Q: The target is a sigma-70 family RNA polymerase sigma factor from Cytophagales, and the binder is a nanobody, numbered sequentially along its chain.

Target: MPKQTPDIHEDESLIRAYQNSGDMQVVGVLFKKYMHLVYGVCLKYFKNKEESQDAVMQIFEKLTDKLQTQEVDNFKSWLYVLSKNHCLMQLRSVKYKNQQVTKDIDSTHVESDLLMHHNDEPLLEEDLQELEKCIEELQNEQKRCIELFYLENRSYKEVEEATNYDLKKVKSYIQNGKRNLKICMEKNSER

Starting nanobody: EVQLQESGGGLVQAGGSLRLSCAASGSVDSISSFGWYRQAPGKQREVVAVIVTEDNAYYVDSVKGRFTISRDNAKNTVYLQMNSLKPEDTAVYYCNVLIRRGTRINEWGKGTLVTVSS

Modelled complex:
Amino acid sequence: MPKQTPDIHEDESLIRAYQNSGDMQVVGVLFKKYMHLVYGVCLKYFKNKEESQDAVMQIFEKLTDKLQTQEVDNFKSWLYVLSKNHCLMQLRSVKYKNQQVTKDIDSTHVESDLLMHHNDEPLLEEDLQELEKCIEELQNEQKRCIELFYLENRSYKEVEEATNYDLKKVKSYIQNGKRNLKICMEKNSER
Amino acid sequence: EVQLQESGGGLVQAGGSLRLSCAASGSVDSISSFGWYRQAPGKQREVVAVIVTEDNAYYVDSVKGRFTISRDNAKNTVYLQMNSLKPEDTAVYYCNVLIRRGTRINEWGKGTLVTVSS
């Protein structure tokens, strides 16, 4: 409990600053701290890099709306639940649409990306590209463990089995990998 | 019950400096963070800086490198050192505290006017 207190206070302060000002930079900083968590949750459910990146952007939109009015005791946990629920609802929606796809294709010309000039998300897209670069810059062992743990949603023991690293090293690689990702993301945002 | 008193505002020419202070009194052991906000006439209030610990602060991009927030825990006081001031910094500056006492409560100071002339 003591080790989590400083992060909780920082998160609470940023949430309050957002609520007090509506400043999108503030909530962006808060989201960037946990963007790897959101991406990992999305990868768990969609198992697809592009869909997960899109979902991260959609979750950020929901977060900015919900945080304006909600009291949040533990932002990390709250964001995890928000992300999980978004992914589950998206999977329900995709399943429903796939059952309906053959019924609605014929009469509507769907102009895909050319009709969608919504650049509300370019800031997050740059952050996602930055996250991808930071993952690639990890040491091989850290990268491998991070990918297995978040991308393939494997437990520590399953990562141990897949890599043949002992459990202590697996935990260390994941913890150090997460720390290095946070440092990398923070360093790039200050430039 | 925390009460906030800002000081240090005034008139300064562009390029000049001011240091704002905000002293907190009352139930000060429940304060988790301090913040500085500003509001120009006819505009929405905006965040300037927030500080959690002496080594953990956030700044809005428009003031990074020019403004420094700091806190003195012994005096329960937050400071905002404002350097290289611009006319765009003209606003009423408000001190804010986040209090953690069962619920999360904002407490606000009355504000101090900063005017930066060209």
């Amino acid at each position: 409990m003591p080790k989590q207190t400083p992060d909780i206070h920082e998160d609470e302060s940023l949430i309050r600053a957002y609520q007090n000002s509506g400043d999108m930079q503030v909530v962006g900083v808060l989201f960037k701290k946990y963007m790897h968590l959101v991406y990992g949750v999305c990868l768990k459910y969609f198992k697809n890099k592009e869909e997960s990146q899109d979902a991260v952007m959609q979750i950020f939109e929901k977060l900015t709306d919900k945080l304006q009015t909600q009291e949040v005791d533990n932002f990390k946990s709250w964001l995890y639940v928000l992300s999980k629920n978004h992914c589950l609802m998206q999977l329900r929606s995709v399943k429903y649409k796939n059952q309906q796809v053959t019924k609605d294709i014929d009469s509507t010309h769907v102009e895909s990306d050319l009709l969608m000039h919504h650049n509300d998300e370019p800031l997050l897209e740059e952050d996602l590209q930055e996250l991808e670069k930071c993952i690639e810059e990890l040491q091989n062992e850290q990268k491998r463990c991070i990918e297995l743990f978040y991308l393939e949603n494997r437990s520590y023991k399953e990562v141990e089995e897949a890599t043949n690293y002992d459990l202590k090293k697996v935990k260390s690689y994941i913890q150090n990998g997460k720390r290095n990702l946070k440092i990398c993301m923070e360093k790039n945002s200050e430039r | 019950e925390v009460q906030l008193q800002e000081s240090g505002g005034g008139l300064v020419q562009a390029g000049g400096s001011l240091r704002l202070s905000c002293a907190a009194s009352g139930s000060v052991d429940s304060i988790s963070s301090f913040g500085w906000y500003r509001q120009a006439p006819g505009k929405q209030r905006e965040v300037v800086a927030v500080i959690v610990t002496e080594d953990n602060a956030y700044y809005v991009d428009s003031v990074k490198g020019r403004f420094t927030i700091s806190r003195d825990n012994a005096k329960n006081t937050v400071y905002l050192q404002m350097n290289s001031l611009k006319p765009e910094d003209t606003a009423v500056y408000y001190c804010n505290v986040l209090i953690r006492r069962g619920t999360r409560i904002n407490e606000w100071g009355k504000g101090t006017l900063v005017t930066v002339s060209s």

Where is the site?

A: It lies mostly on helices near the target's N-terminus, from H9 to V29, with loop residues such as D23 and E71 alongside. All structures and changes in binding here are computed predictions, not measurements.

Q: The first candidate is S33L, in the binder's CDR1. How does it fare?

A: It is a large predicted loss. Serine hydrogen-bonds to target S13, whereas with leucine the nanobody cannot be placed reliably. The position may have little room for a bulky side chain that cannot make that bond.

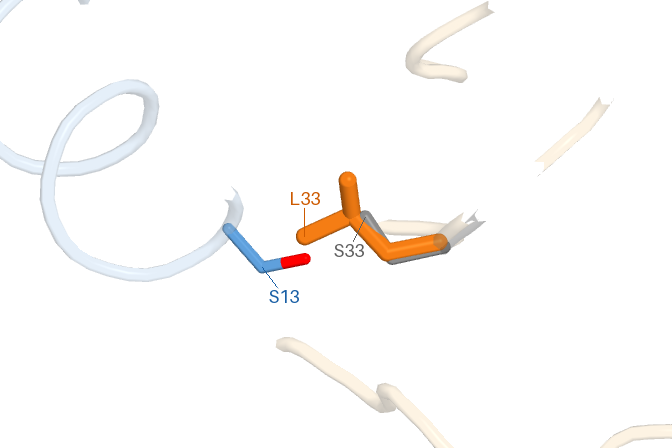
S33L, overlaid on the earlier pose near target S13, with the old side chain gray, the new one orange and the target blue. These views use one predicted model apiece and draw its polar contacts as dashes; a bond that most other predictions lack is treated as absent in the text.

Q: What about V52P+R104L, in CDR2 and CDR3?

A: The pair brings a large predicted gain and becomes the working design. V52 lay against target H9 and E10, while proline rests on E10 and S13. R104 formed salt bridges with target E12 and D73; leucine gives these up, but sits against E12 and R16 and hydrogen-bonds to R16 through its backbone. This candidate alone cannot divide the credit.

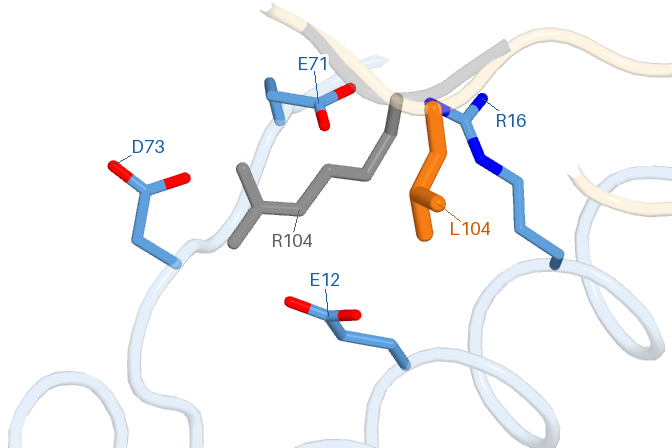
R104L with target E12, R16, E71 and D73.

Q: And Y58F, in CDR2?

A: A predicted gain, so it is carried forward. Losing the hydroxyl removes a hydrogen bond to target E10, but the ring stays against L14 and V29. That greasy patch seems to suit a wholly nonpolar ring.

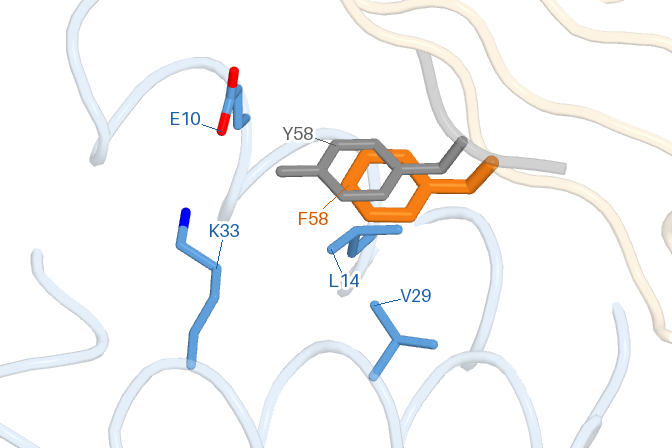
Y58F with target E10, L14, V29 and K33.

Q: What does N96T do at the base of CDR3?

A: The predicted loss is large. Asparagine only grazes target N20, and threonine makes no lasting contact. Binder L104 also loses its packing with target R16, and W108 with N20, so N96 may help to position the loop.

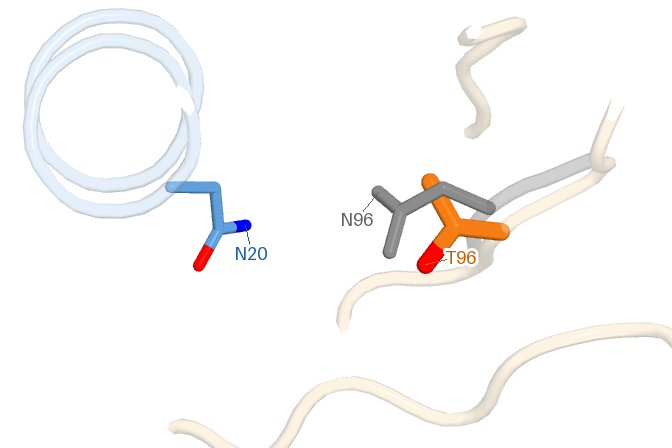
N96T with target N20.

Q: How does F58H compare?

A: It gives a predicted loss. Histidine hydrogen-bonds to target E10 and still meets L14, but no longer reaches V29. As with tyrosine, a bond to E10 appears less useful here than a hydrophobic fit.

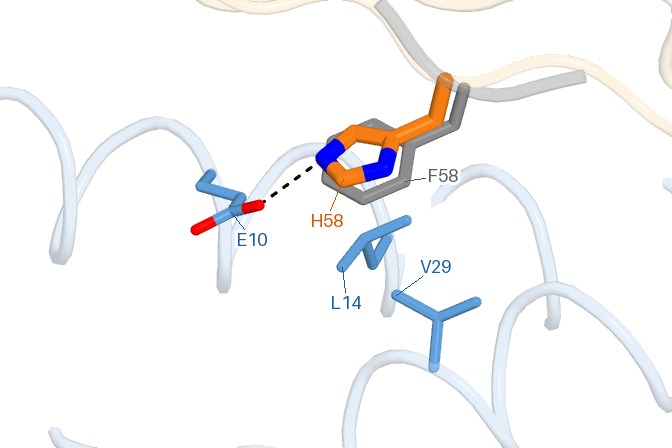
F58H with target E10, L14 and V29.

Q: What happens with P52V+T53V in CDR2?

A: A large loss is predicted. Valine only brushes target H9, E10 and S13, and position 53 has no stable contact either way. Binder N56 lets go of E10, and binder E54 comes near the like-charged target D7. The loop may shift without proline, although T53V could share the blame.

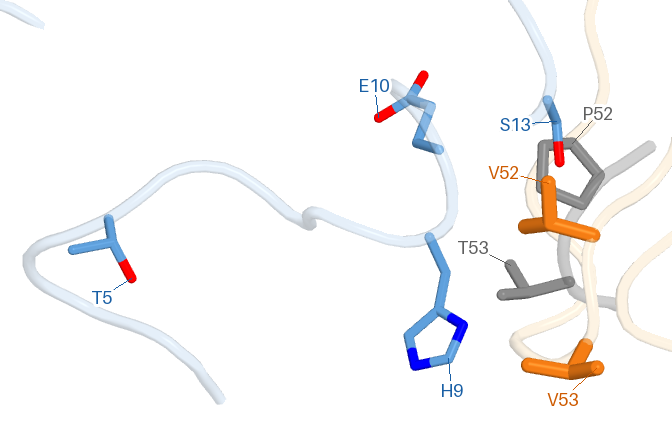
P52V+T53V with target T5, H9, E10 and S13.

Q: And S33P?

A: That is a predicted loss. Proline touches target S13 but cannot replace serine's hydrogen bond, which suggests that mere contact is not enough.

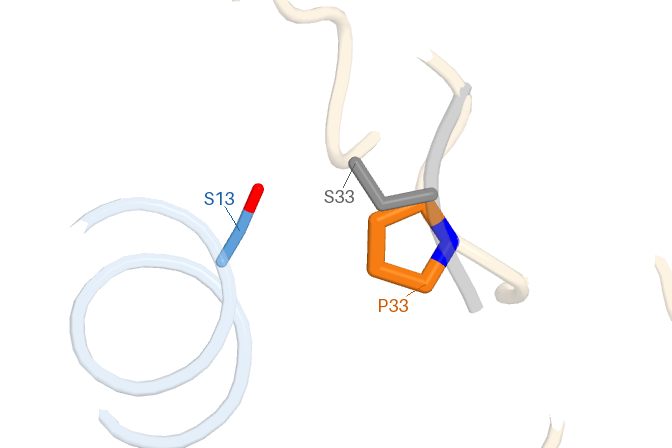
S33P with target S13.

Q: How about V50F+L104G, in CDR2 and CDR3?

A: Together they cause a large predicted loss. Phenylalanine presses on target S13, L14 and A17, where valine made little contact. Glycine keeps the backbone bond to R16 but loses leucine's packing, and binder R100 loses its salt bridge to E12. Crowding at 50, a gap at 104, or both could be responsible.

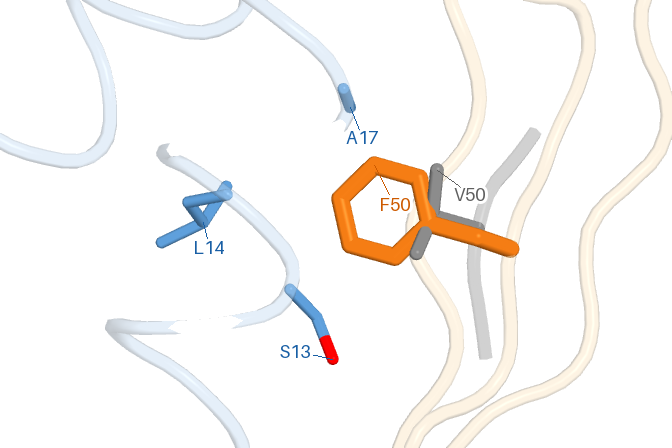
V50F with target S13, L14 and A17.

Q: What comes of S32T+S33G in CDR1?

A: The result is a predicted loss. Threonine makes fuller contact with target H9 than serine did, but glycine drops the hydrogen bond to S13. That missing bond would fit the other substitutions at 33, though the two effects are not separated.

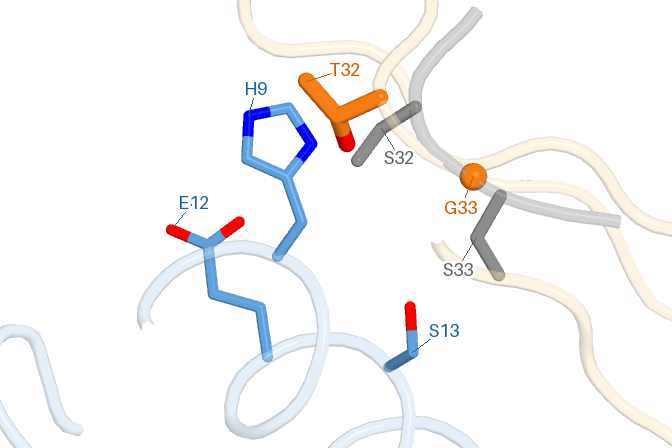
S32T+S33G with target H9, E12 and S13.

Q: And L98R+R100N in CDR3?

A: This shows a large predicted loss, with no dependable binding arrangement. L98 lay against target S13 and R16, and R100 paired with E12. Arginine at 98 might be repelled by R16, and asparagine cannot form a salt bridge; either could matter.

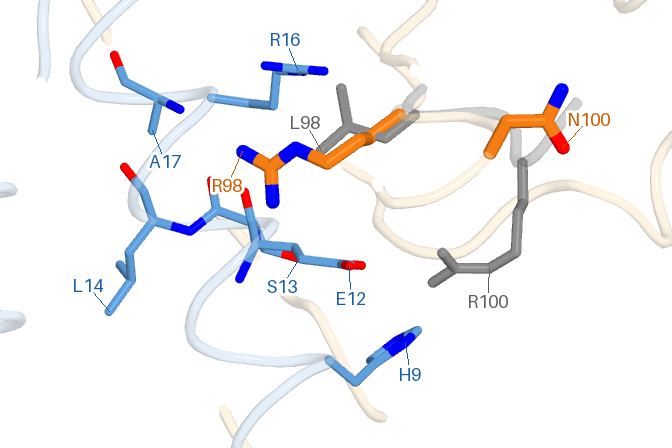
L98R+R100N, overlaid on the earlier pose, with target H9, E12, S13, L14, R16 and A17.

Q: What does P52N do?

A: It produces a large predicted loss. Proline's fit against target E10 and S13 gives way to glancing contact with H9 and E10. Binder N56 loses its bond to E10, and even L104 loses packing with R16. Proline's rigid ring may help seat the whole nanobody.

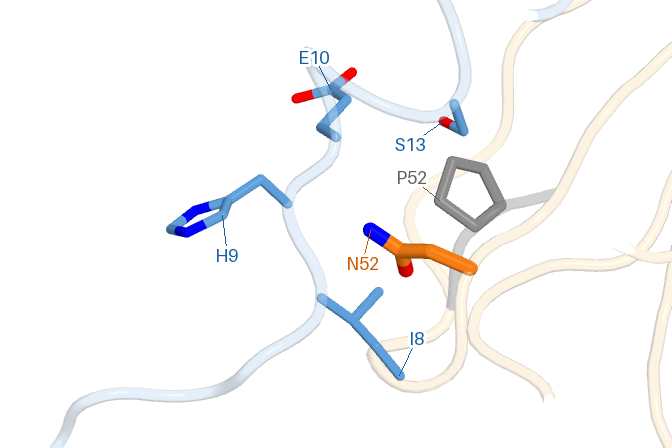
P52N with target I8, H9, E10 and S13.

Q: What if L104R restores the original arginine?

A: The model predicts a large loss. Arginine forms salt bridges with target E12, E71 and D73, yet gives up both the packing and the backbone bond with R16. This single substitution shows that leucine matters in the working design, perhaps because exposed salt bridges compete with water and repay less than a close fit against R16.

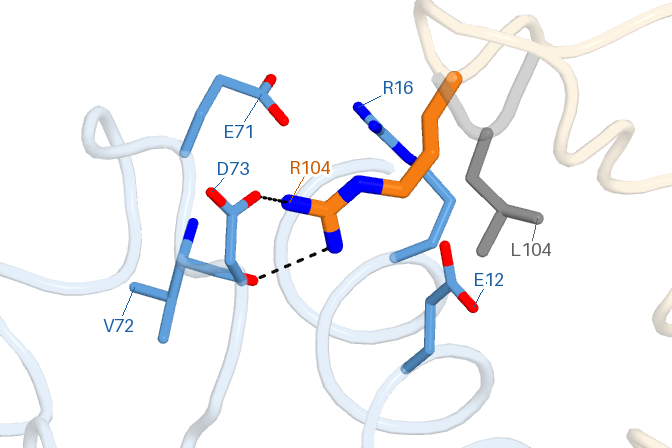
L104R with target E12, R16, E71, V72 and D73.

Q: How does N56R in CDR2 turn out?

A: Predicted binding is essentially unchanged, and asparagine stays. Its hydrogen bond to target E10 becomes a salt bridge, but arginine also approaches the positive target K33, which may cancel any benefit.

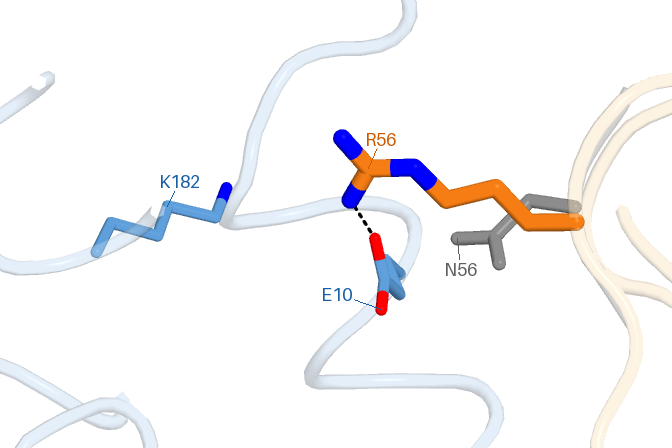
N56R with target E10 and K182.

Q: And R100K?

A: It is neutral in the prediction, so arginine is kept. Lysine preserves the salt bridge to target E12, suggesting that either positive side chain serves.

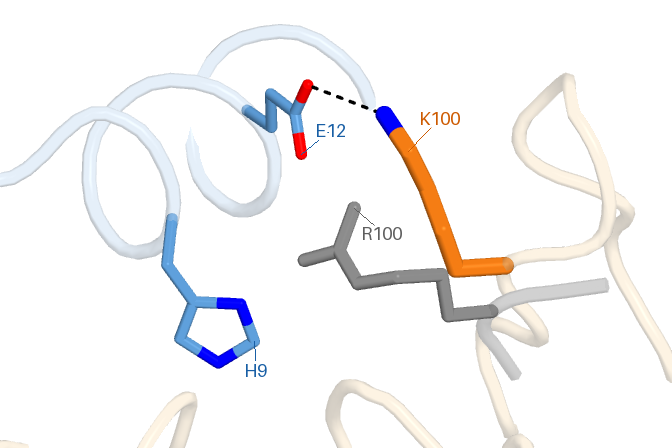
R100K with target H9 and E12.

Q: What about N106L in CDR3?

A: A large predicted loss follows. Asparagine hydrogen-bonds to target N20, which leucine hardly reaches, and binder L104 loses its hold on R16. The pairing of two amides probably anchors this end of the loop.

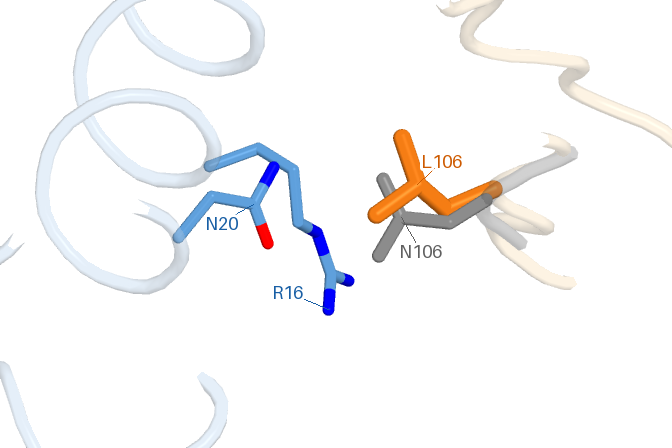
N106L with target R16 and N20.

Q: How does S32H do?

A: It earns a predicted gain and joins the working design. Serine scarcely met target H9. Histidine lies against H9 and S13 and hydrogen-bonds to H9 and E12, with a backbone bond to H9 as well. Its longer, polar ring seems to bridge a gap that serine leaves open.

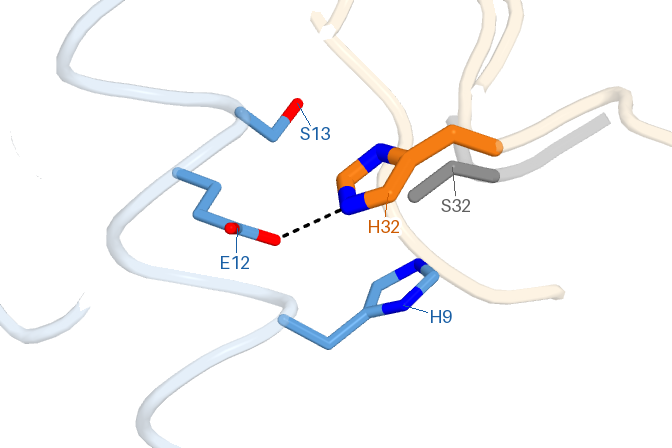
S32H with target H9, E12 and S13.

Q: And P52Y?

A: Here the predicted loss is large, and the complex cannot be modelled with confidence. Proline nestles against target E10 and S13, with a backbone hydrogen bond to H9. Tyrosine is much bulkier and, like valine and asparagine, lacks proline's constraint on the loop.

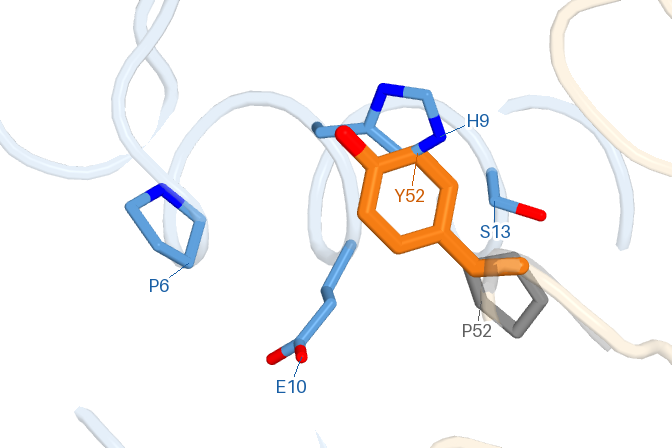
P52Y, overlaid on the earlier pose, with target P6, H9, E10 and S13.

Q: What does F58Q do?

A: It leads to a large predicted loss, leaving the nanobody's placement uncertain. Phenylalanine covers target L14, Q25, V26 and V29, a mostly nonpolar surface that a flexible, polar glutamine probably fits poorly.

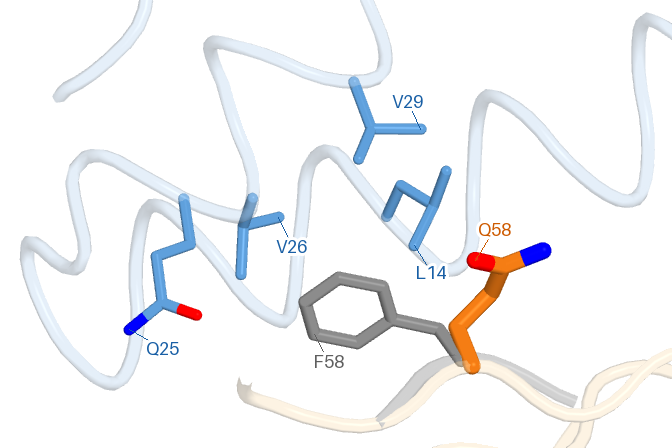
F58Q, overlaid on the earlier pose, with target L14, Q25, V26 and V29.

Q: Which design is best overall?

A: The one carrying S32H+V52P+Y58F+R104L, a large predicted gain over the start, with a confidently modelled interface.

Final nanobody: EVQLQESGGGLVQAGGSLRLSCAASGSVDSIHSFGWYRQAPGKQREVVAVIPTEDNAFYVDSVKGRFTISRDNAKNTVYLQMNSLKPEDTAVYYCNVLIRRGTLINEWGKGTLVTVSS

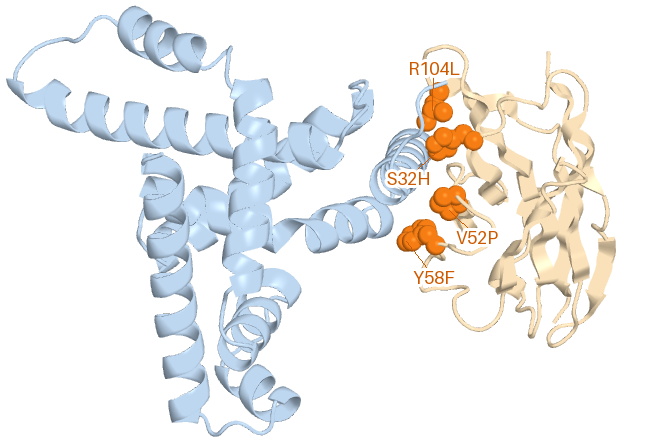
The final complex, with the target pale blue, the binder pale orange and the side chains that differ from the start as orange spheres.

Q: What does this target want from a binder?

A: The predictions favor nonpolar side chains at three binder positions: phenylalanine at 58 on target L14, V26 and V29, proline at 52 against E10 and S13, and leucine at 104 beside R16. They favor polar partners elsewhere: histidine at 32 for H9 and E12, serine at 33 for S13, asparagine at 106 for N20, and arginine or lysine at 100 for E12. Position 56 accepts asparagine or arginine opposite E10, and N96 is best retained despite its slight contact. Framework residues Y37, V47, D61 and W108, never varied, meet the target between N20 and Q25.

The predictions argue against polar groups at 58, replacing the proline at 52, and nonpolar substitutes at 33 or 106. They also discourage adding salt bridges at 104 at the expense of the fit against R16.